Side-chain swaps in a minibinder against a bacterial AAA+ ATPase domain-containing protein

The target was a bacterial AAA+ ATPase domain-containing protein.

Target sequence: MTDLTPTETKERLKSLGLFGLLACWEQLADKPWLREVLAIEERERHKRSLERRIKNSRVAAFKPMTDFDWSWPKKIDREAVDDLFAPGFLATGHNAVLVGPNGVGKTMILKNVAHQAVVRGHTVRFSTASDMLADLATQDSSAALARRLRRYTVPALLCIDEVGYLSYDSRYADLLFEVVTRRYDAQKPILLSTNKAFADWGQVFPHAACVVTLVDRLVHRAEVIEIEAESYRLKEAKELSATRSKQRRTKKH

Starting binder: MSLLDRAFDLLYELDADFGAEIPRVVRSFNPDFPPAADIDELQDYLHENLEDVPAIYDFFMRLKS

Computed backbone of the complex, before any changes:
């Protein structure tokens, strides 16, 4: 059946921005090719929308989740990580925090969750904590800051990588607090990675009065996923060193 | 709420569905605007070109309604 309702067809033409065809609706209503044209244009629109959401997300290059070695970490809650990929996760408004040493795959998990959310039609923004806070700190008026904050508070999902990799001044703590609070009030999730236990965040943000409240807002409705593991890079270095020692052993006694 | 602030809100609402079309419409007002501009570049354009904001806002309202 190729018949289209007038309301349906006009809405699809408007959604595609085909205002010329919309203006000529009475001439087009009974054309049998119209359904195929709409389907072709909508498919191309979907492809371009996806490409744009990927670009805007700033996820960039990442290894697919199938490359993650679940057996290498000493402790990881796979069910908790898999829940981040569930279709309903973003709708909960719950945050998630990956806590663990550098080099254990936190960024890989964050980027895969972010990419899947993009593919499912959600807006996403991925940033390191340092890049986000530096971007916000360059704003030279309260109006400019309020507008720039939308970059990190409007997307359906915000991914903040590497909180605590560097220590920051109290202004950066205030900026992070603003992002966390606005997203908390809007029930929009933050997916965050850190190498610091929350008890140590006073060292990450020295002299910041807001740190206790920031952490409380971040974890109030959050899944905290702890990853215990030796660094993969350190593991590789130890394996290479052990191989070299065995080779030298054949010449010494 | 300023007209610029309302235009930013509409930009974030519309970008996912109309992202490729928004740069093309901006180019009808300013042919030098990048054809592949992302959301950050669009925000910067609106902030730096306040005289164009009313016309761009009207276009956004046509897309939404």
């Amino acid at each position: 059946m190729t018949d289209l309702t007038p309301t349906e067809t006009k809405e699809r033409l408007k959604s595609l921005g085909l205002f010329g065809l919309l203006a000529c609706w009475e001439q087009l209503a009974d054309k049998p090719w119209l359904r195929e044209v709409l389907a072709i244009e909508e498919r191309e629109r979907h492809k371009r929308s996806l490409e744009r959401r990927i670009k805007n997300s700033r996820v960039a290059a990442f290894k697919p989740m199938t490359d993650f070695d679940w057996s290498w970490p000493k402790k990881i809650d796979r069910e908790a990580v898999d829940d981040l990929f569930a279709p309903g996760f973003l709708a909960t408004g719950h945050n998630a925090v990956l806590v663990g040493p550098n080099g254990v795959g936190k960024t890989m998990i964050l980027k895969n969750v972010a990419h899947q959310a993009v593919v499912r039609g959600h807006t996403v923004r991925f940033s390191t904590a340092s890049d986000m806070l530096a971007d916000l700190a360059t704003q030279d008026s309260s109006a400019a800051l309020a507008r720039r904050l939308r970059r990190y508070t409007v997307p359906a999902l915000l991914c903040i990588d590497e909180v605590g990799y560097l220590s920051y001044d109290s202004r950066y703590a205030d900026l992070l607090f603003e992002v966390v609070t606005r997203r908390y009030d809007a029930q929009k999730p933050i997916l965050l990675s850190t190498n610091k236990a929350f008890a140590d965040w006073g060292q990450v943000f020295p002299h910041a009065a807001c740190v206790v409240t920031l952490v409380d807002r971040l974890v109030h409705r959050a899944e905290v996923i702890e990853i215990e593991a030796e660094s993969y890079r350190l593991k590789e270095a130890k394996e290479l060193s052990a191989t070299r020692s065995k080779q030298r052993r054949t010449k010494k006694h | 709420m300023s007209l610029l602030d309302r235009a930013f809100d509409l930009l974030y609402e519309l970008d996912a569905d109309f992202g490729a079309e928004i740069p093309r419409v901006v180019r009808s007002f300013n042919p030098d605007f990048p054809p592949a501009a992302d959301i950050d570049e669009l925000q910067d354009y609106l902030h730096e070109n306040l005289e164009d904001v009313p016309a761009i806002y009207d276009f956004f309202m046509r897309l939404k309604s």

All structures were computed, and each swap's effect was inferred from the predicted interface rather than measured.

The first step, E21R/D38S, gave a far poorer predicted binder than the start. In the binder's first helix, Glu21 had formed salt bridges with target Arg45 and Arg48, while loop residue Asp38 had paired with target Arg58. The variant could not be placed reliably, probably because it lost two acids and brought a positive charge toward arginines. The start remained the current lead.

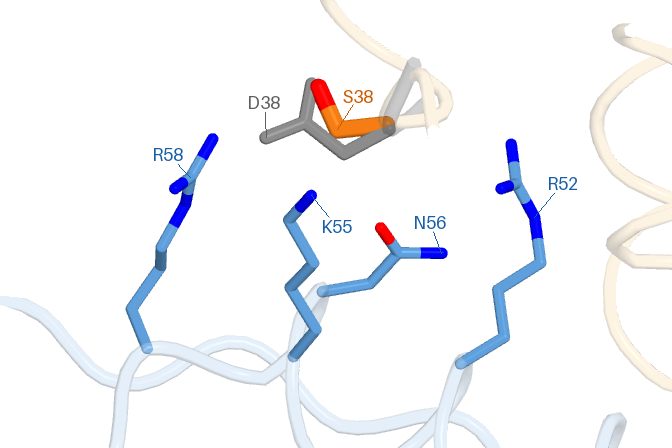
D38S is overlaid on the earlier pose near target Arg52, Lys55, Asn56 and Arg58, with the old side chain gray, the new one orange and target residues blue. Throughout, dashed lines are the polar contacts of just the one model drawn; the text goes by what most predictions agree on, which may be fewer bonds.

A36D/H47D was expected to help and became the current lead. In the binder's loop, Asp36 kept alanine's backbone hydrogen bond to target Lys55 and added a salt bridge to it. In the second helix, Asp47 paired with target Arg147, which histidine had only grazed. Both acids complemented positive charges, so neither could take sole credit.

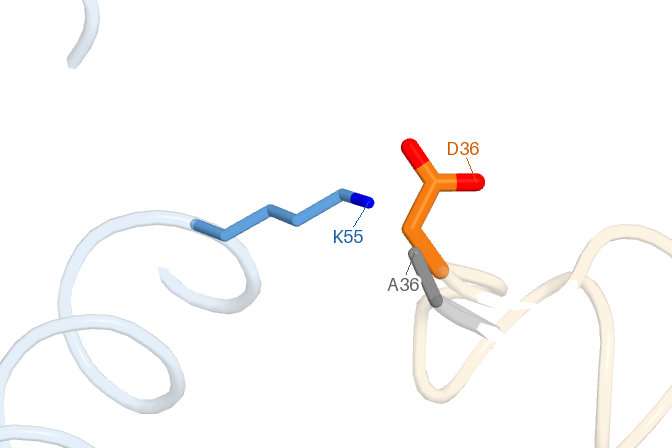
A36D is shown beside target Lys55.

D17P/A20L/D38Y was expected to hurt greatly. The binder's Asp17 and Ala20 had made only slight contact, but Asp38 had bridged to target Arg58. No dependable complex emerged. Losing that bridge could have been responsible, as could distortion of the first helix by proline.

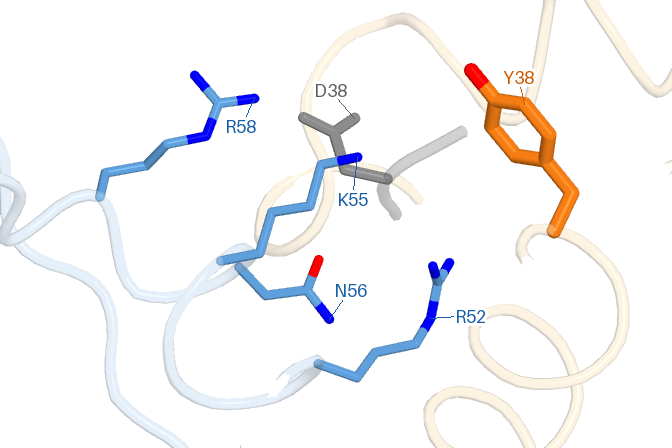
D38Y is overlaid on the earlier pose with target Arg52, Lys55, Asn56 and Arg58.

A20D alone left predicted binding about the same. Alanine in the first helix had brushed target Arg48 and Arg52, and aspartate formed a salt bridge with Arg48. An exposed ion pair may barely repay the cost of displacing water. The swap was not kept.

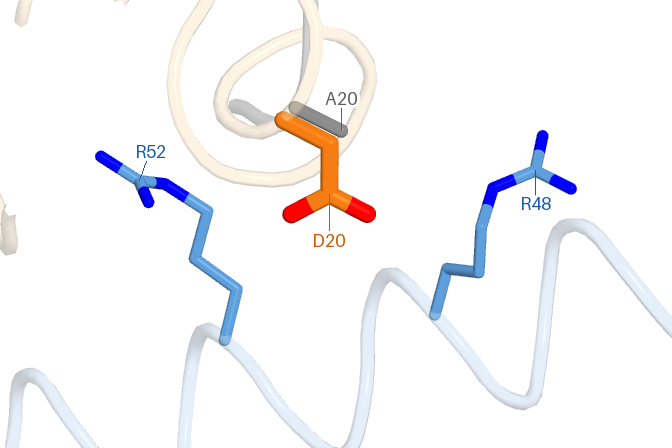
A20D is shown with target Arg48 and Arg52.

F8V produced a far better predicted binder and was carried forward. In the first helix, Phe8 had rested against target Arg147 and Arg150, whereas valine touched only Arg147. The binder's Asp5 gained packing against that same arginine, and its Tyr12 lost a hydrogen bond to the backbone of target Arg151. The smaller side chain may have relieved crowding, although the contacts did not explain so large a gain.

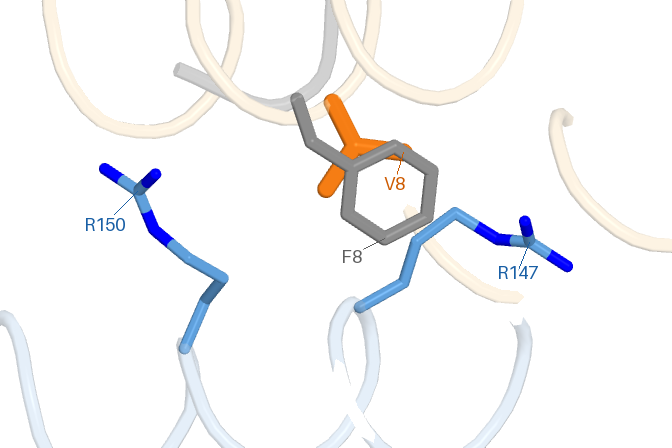
F8V is shown with target Arg147 and Arg150.

Y12F was expected to make little difference and was set aside. One helical turn beyond the binder's Val8, either ring lay against target Arg150, Arg151 and Val154, suggesting that the hydroxyl contributed little.

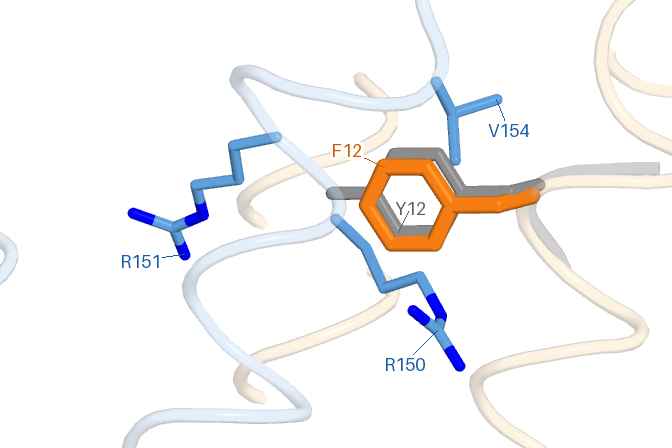
Y12F is shown with target Arg150, Arg151 and Val154.

With Y12R/E21D/A37L, the design became a much poorer predicted binder and had no reliable placement. Arginine replaced the binder's Tyr12 ring beside target Arg150 and Arg151, making repulsion plausible. The step also shortened the binder's Glu21, which had skimmed target Arg48, and enlarged Ala37, whose backbone had bonded to target Arg52, so the cause remained uncertain.

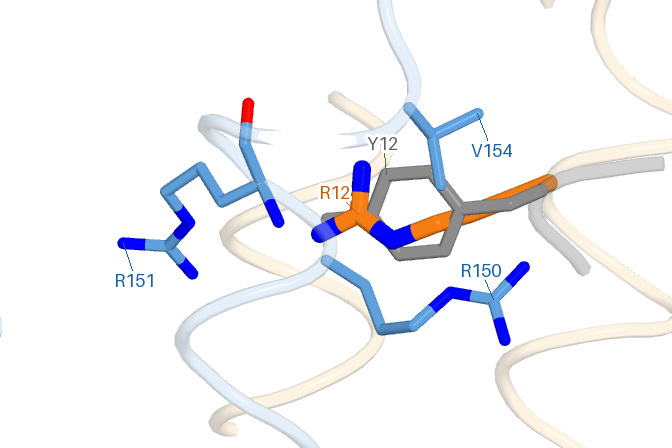
Y12R is overlaid on the earlier pose with target Arg150, Arg151 and Val154.

On its own, A37E was expected to hurt. This loop position kept its backbone hydrogen bond to target Arg52, but neighboring Asp36 lost its salt bridge to target Lys55, and the first helix lost contacts with target Ser49 and Arg52. The longer side chain may have shifted the binder, outweighing any benefit from its charge.

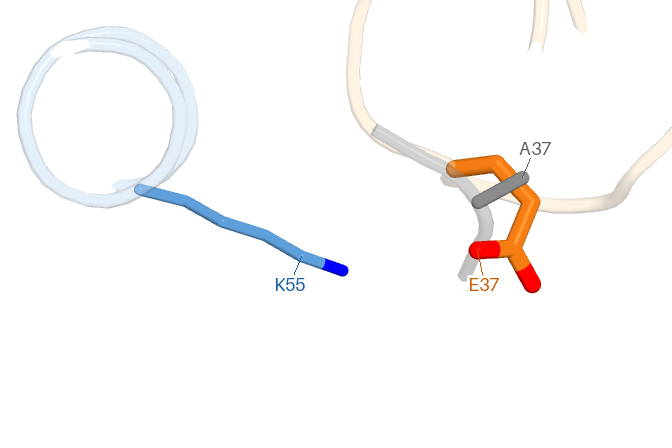
A37E is shown beside target Lys55.

D17E/A20D/M61E was neither a better nor a poorer predicted binder, and the current lead stood. The binder's Glu17 preserved a backbone hydrogen bond to target Arg45, and Asp20 again paired with target Arg48. Position 61, in the binder's third helix, made no lasting target contact with either side chain.

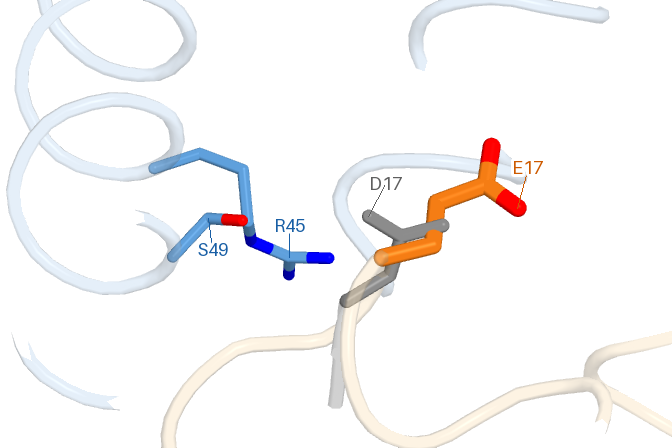
D17E is shown with target Arg45 and Ser49.

A16Y/A20D/D36Y yielded a better predicted binder, which became the current lead. In the first helix, Tyr16 gave up alanine's backbone hydrogen bond to target Ser49, but reached target Arg53, Gly121 and Thr123 and hydrogen-bonded to that glycine's backbone. The binder's Asp20 bridged to target Arg48, while Tyr36 retained only the backbone bond to target Lys55. The broader reach of Tyr16 was a plausible contributor, though this step did not isolate it.

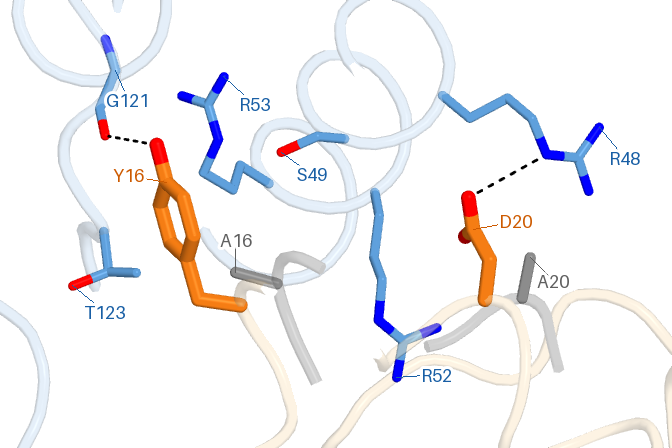
A16Y and A20D are shown with target Arg48, Ser49, Arg52, Arg53, Gly121 and Thr123.

D5W/I39K/S65E was expected to hurt severely, and no trustworthy arrangement was found. The binder's Asp5 had paired with target Arg147, Ile39 in its second helix had nestled against target Asn56, and its terminal Ser65 had made a backbone bond to target Lys14. Replacing an acid with a bulky ring and putting lysine near a basic surface were both likely liabilities.

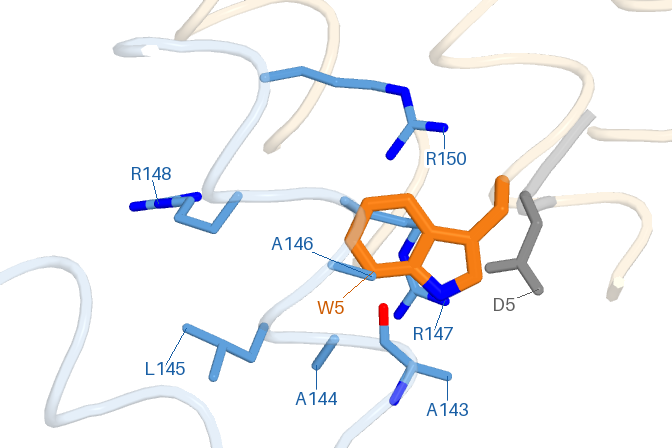
D5W is overlaid on the earlier pose with target residues including Ala144, Arg147, Arg148 and Arg150.

Y12F/Y36D left the prediction essentially unchanged and was not adopted. The binder's Phe12 preserved the ring contacts, and Asp36 recovered its salt bridge to target Lys55, while contacts elsewhere with target Lys14 were lost. Binder position 36 apparently tolerated either side chain, perhaps because its backbone bond survived with both.

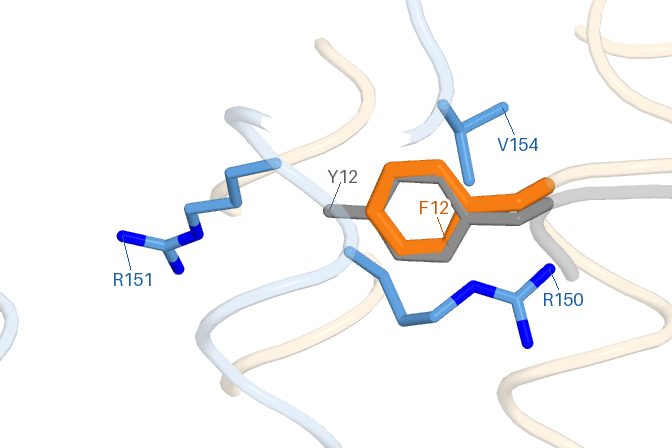
Y12F is drawn beside target Arg150, Arg151 and Val154.

L4K/Y36F/D47A made a far poorer predicted binder, with no convincing docked position. In the first helix, Leu4 had leaned on target Arg147, and in the second, Asp47 had bridged to target Arg147 and Arg148. Adding a positive charge while removing an acid at this patch probably mattered more than deleting the loop tyrosine's hydroxyl, although the effects were not separated.

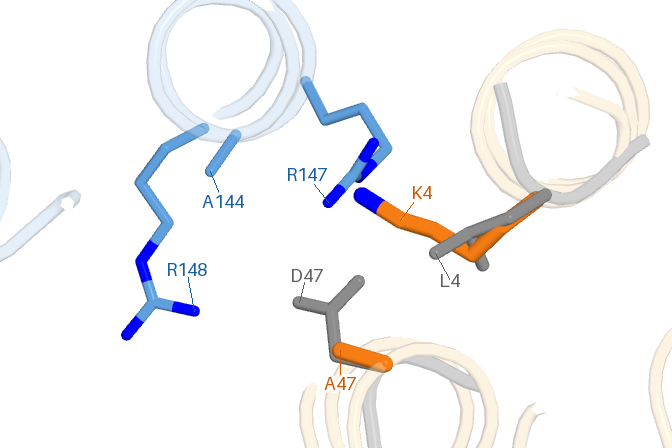
D47A and L4K are overlaid on the earlier pose with target Ala144, Arg147 and Arg148.

D20N/E41K/Q43L was expected to do considerable harm. The binder's Asn20 traded a salt bridge with target Arg48 for a hydrogen bond to target Arg52. In the second helix, Lys41 lost glutamate's pairing with target Lys55, and Leu43 offered only packing where glutamine had hydrogen-bonded to target Arg151 and the backbone of target Arg147. Together, the swaps probably eroded the polar match between the surfaces.

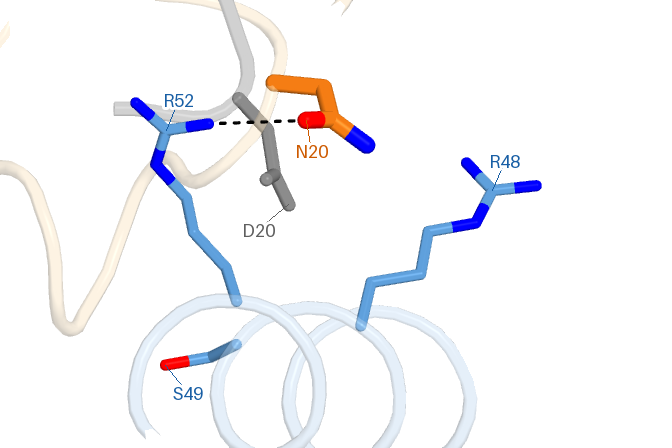
D20N is shown with target Arg48, Ser49 and Arg52.

D20N/A37E/D40G gave a much poorer predicted binder whose position was uncertain. In the second helix, Asp40 had paired with target Arg58, Arg125 and Arg151. Glycine removed that carboxylate and may have loosened the helix. The blame could have been shared, since D20N removed another acid and A37E had already been unfavorable alone.

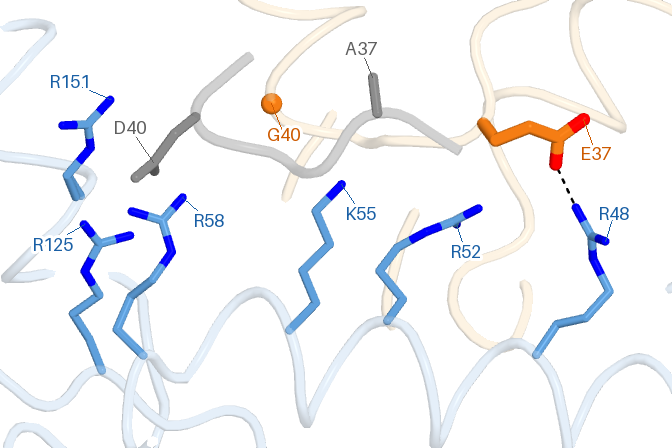
D40G and A37E are shown with target Arg48, Arg52, Lys55, Arg58, Arg125 and Arg151.

L4I/Y16A/V25Q was expected to hurt substantially. The binder's Ile4 still touched target Arg147, while Ala16 exchanged tyrosine's contacts for the backbone bond to target Ser49. Binder position 25 had no steady contact before or after. An effect on the first helix itself was possible, but the contacts left the size of the loss unexplained.

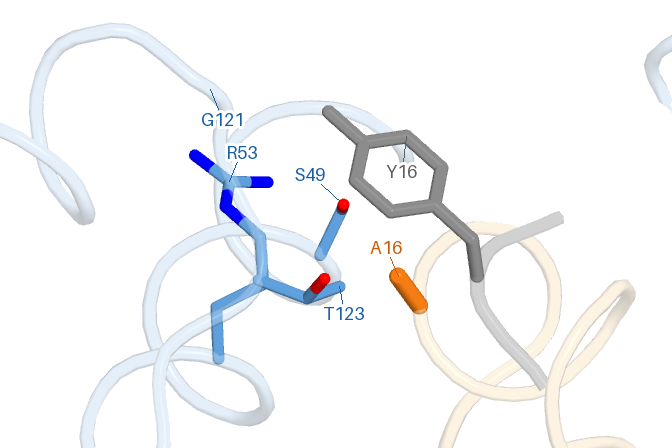
Y16A is shown with target Ser49, Arg53, Gly121 and Thr123.

Y16A by itself made a poorer predicted binder. Alanine regained the backbone bond to target Ser49 but lost the ring's contacts with target Arg53, Gly121 and Thr123. This supported a contribution from tyrosine in the current lead, and the milder loss implied that L4I, V25Q or both had added harm in the preceding step.

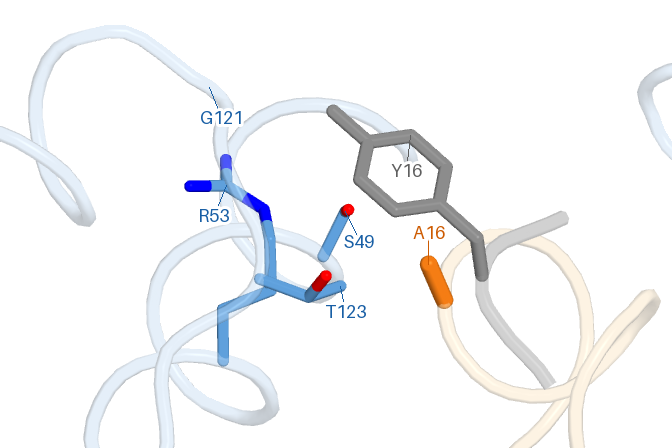
Y16A is drawn beside target Ser49, Arg53, Gly121 and Thr123.

Y12F/Y16A/P23V was expected to help and replaced the current lead. The binder's Phe12 kept the ring contacts, and Ala16 now both bonded to target Ser49 and rested against target Arg53. Its Val23, like proline before it, only grazed target Arg52, but Asp20 gained a salt bridge to that arginine. Removing proline may have let the first helix settle differently, since Y12F had been neutral and Y16A unfavorable alone. P23V was never tested separately, however.

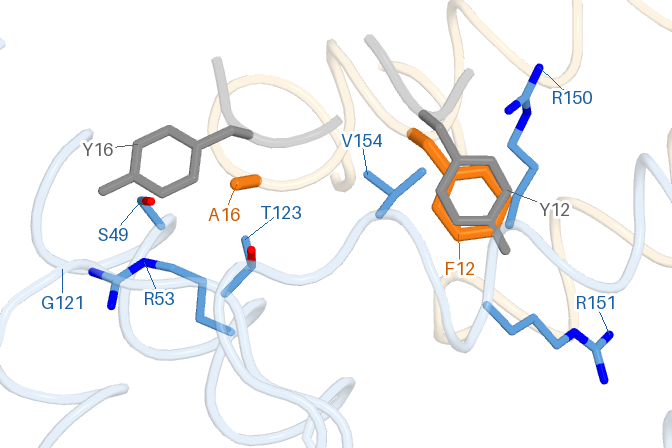
Y16A and Y12F are shown with target Ser49, Arg53, Gly121, Thr123, Arg150, Arg151 and Val154.

This design was the best overall. It differed from the start by F8V/Y12F/A20D/P23V/A36Y/H47D and was a far better predicted binder, with a confidently modelled interface.

Final binder: MSLLDRAVDLLFELDADFGDEIVRVVRSFNPDFPPYADIDELQDYLDENLEDVPAIYDFFMRLKS

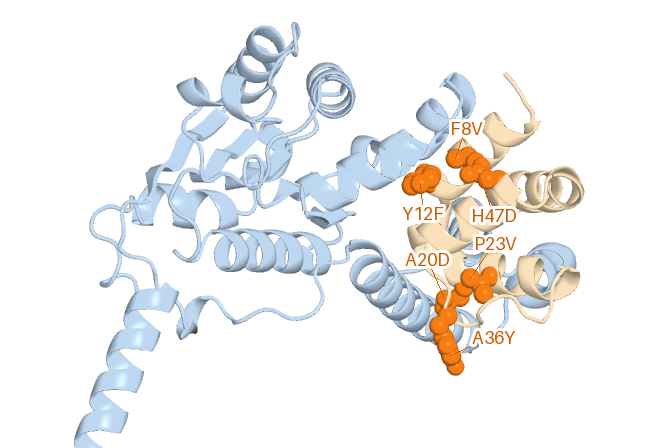
The final complex is shown with the target pale blue, the binder pale orange and side chains that differ from the start as orange spheres.

The predictions favored an acidic binder face against this arginine-rich target. Salt bridges came from Asp5, Asp9, Asp15, Asp20 and Glu21 in the first helix, Asp38 in the loop, and Asp40, Asp44 and Asp47 in the second helix, where Gln43 added hydrogen bonds. The binder's nonpolar contacts came from Leu4, Phe18, Ile39 and Leu63, with valine preferred to phenylalanine at position 8 and either phenylalanine or tyrosine at 12. Its loop bonded through the backbone, accepting aspartate or tyrosine at 36 and favoring alanine at 37. Position 16 depended on context, with tyrosine preferred while Pro23 was present and alanine serving well alongside Phe12 and Val23. The predictions argued against combinations that removed interface acids or placed lysine or arginine near the target's positive charges, and against assuming that every added acid would help.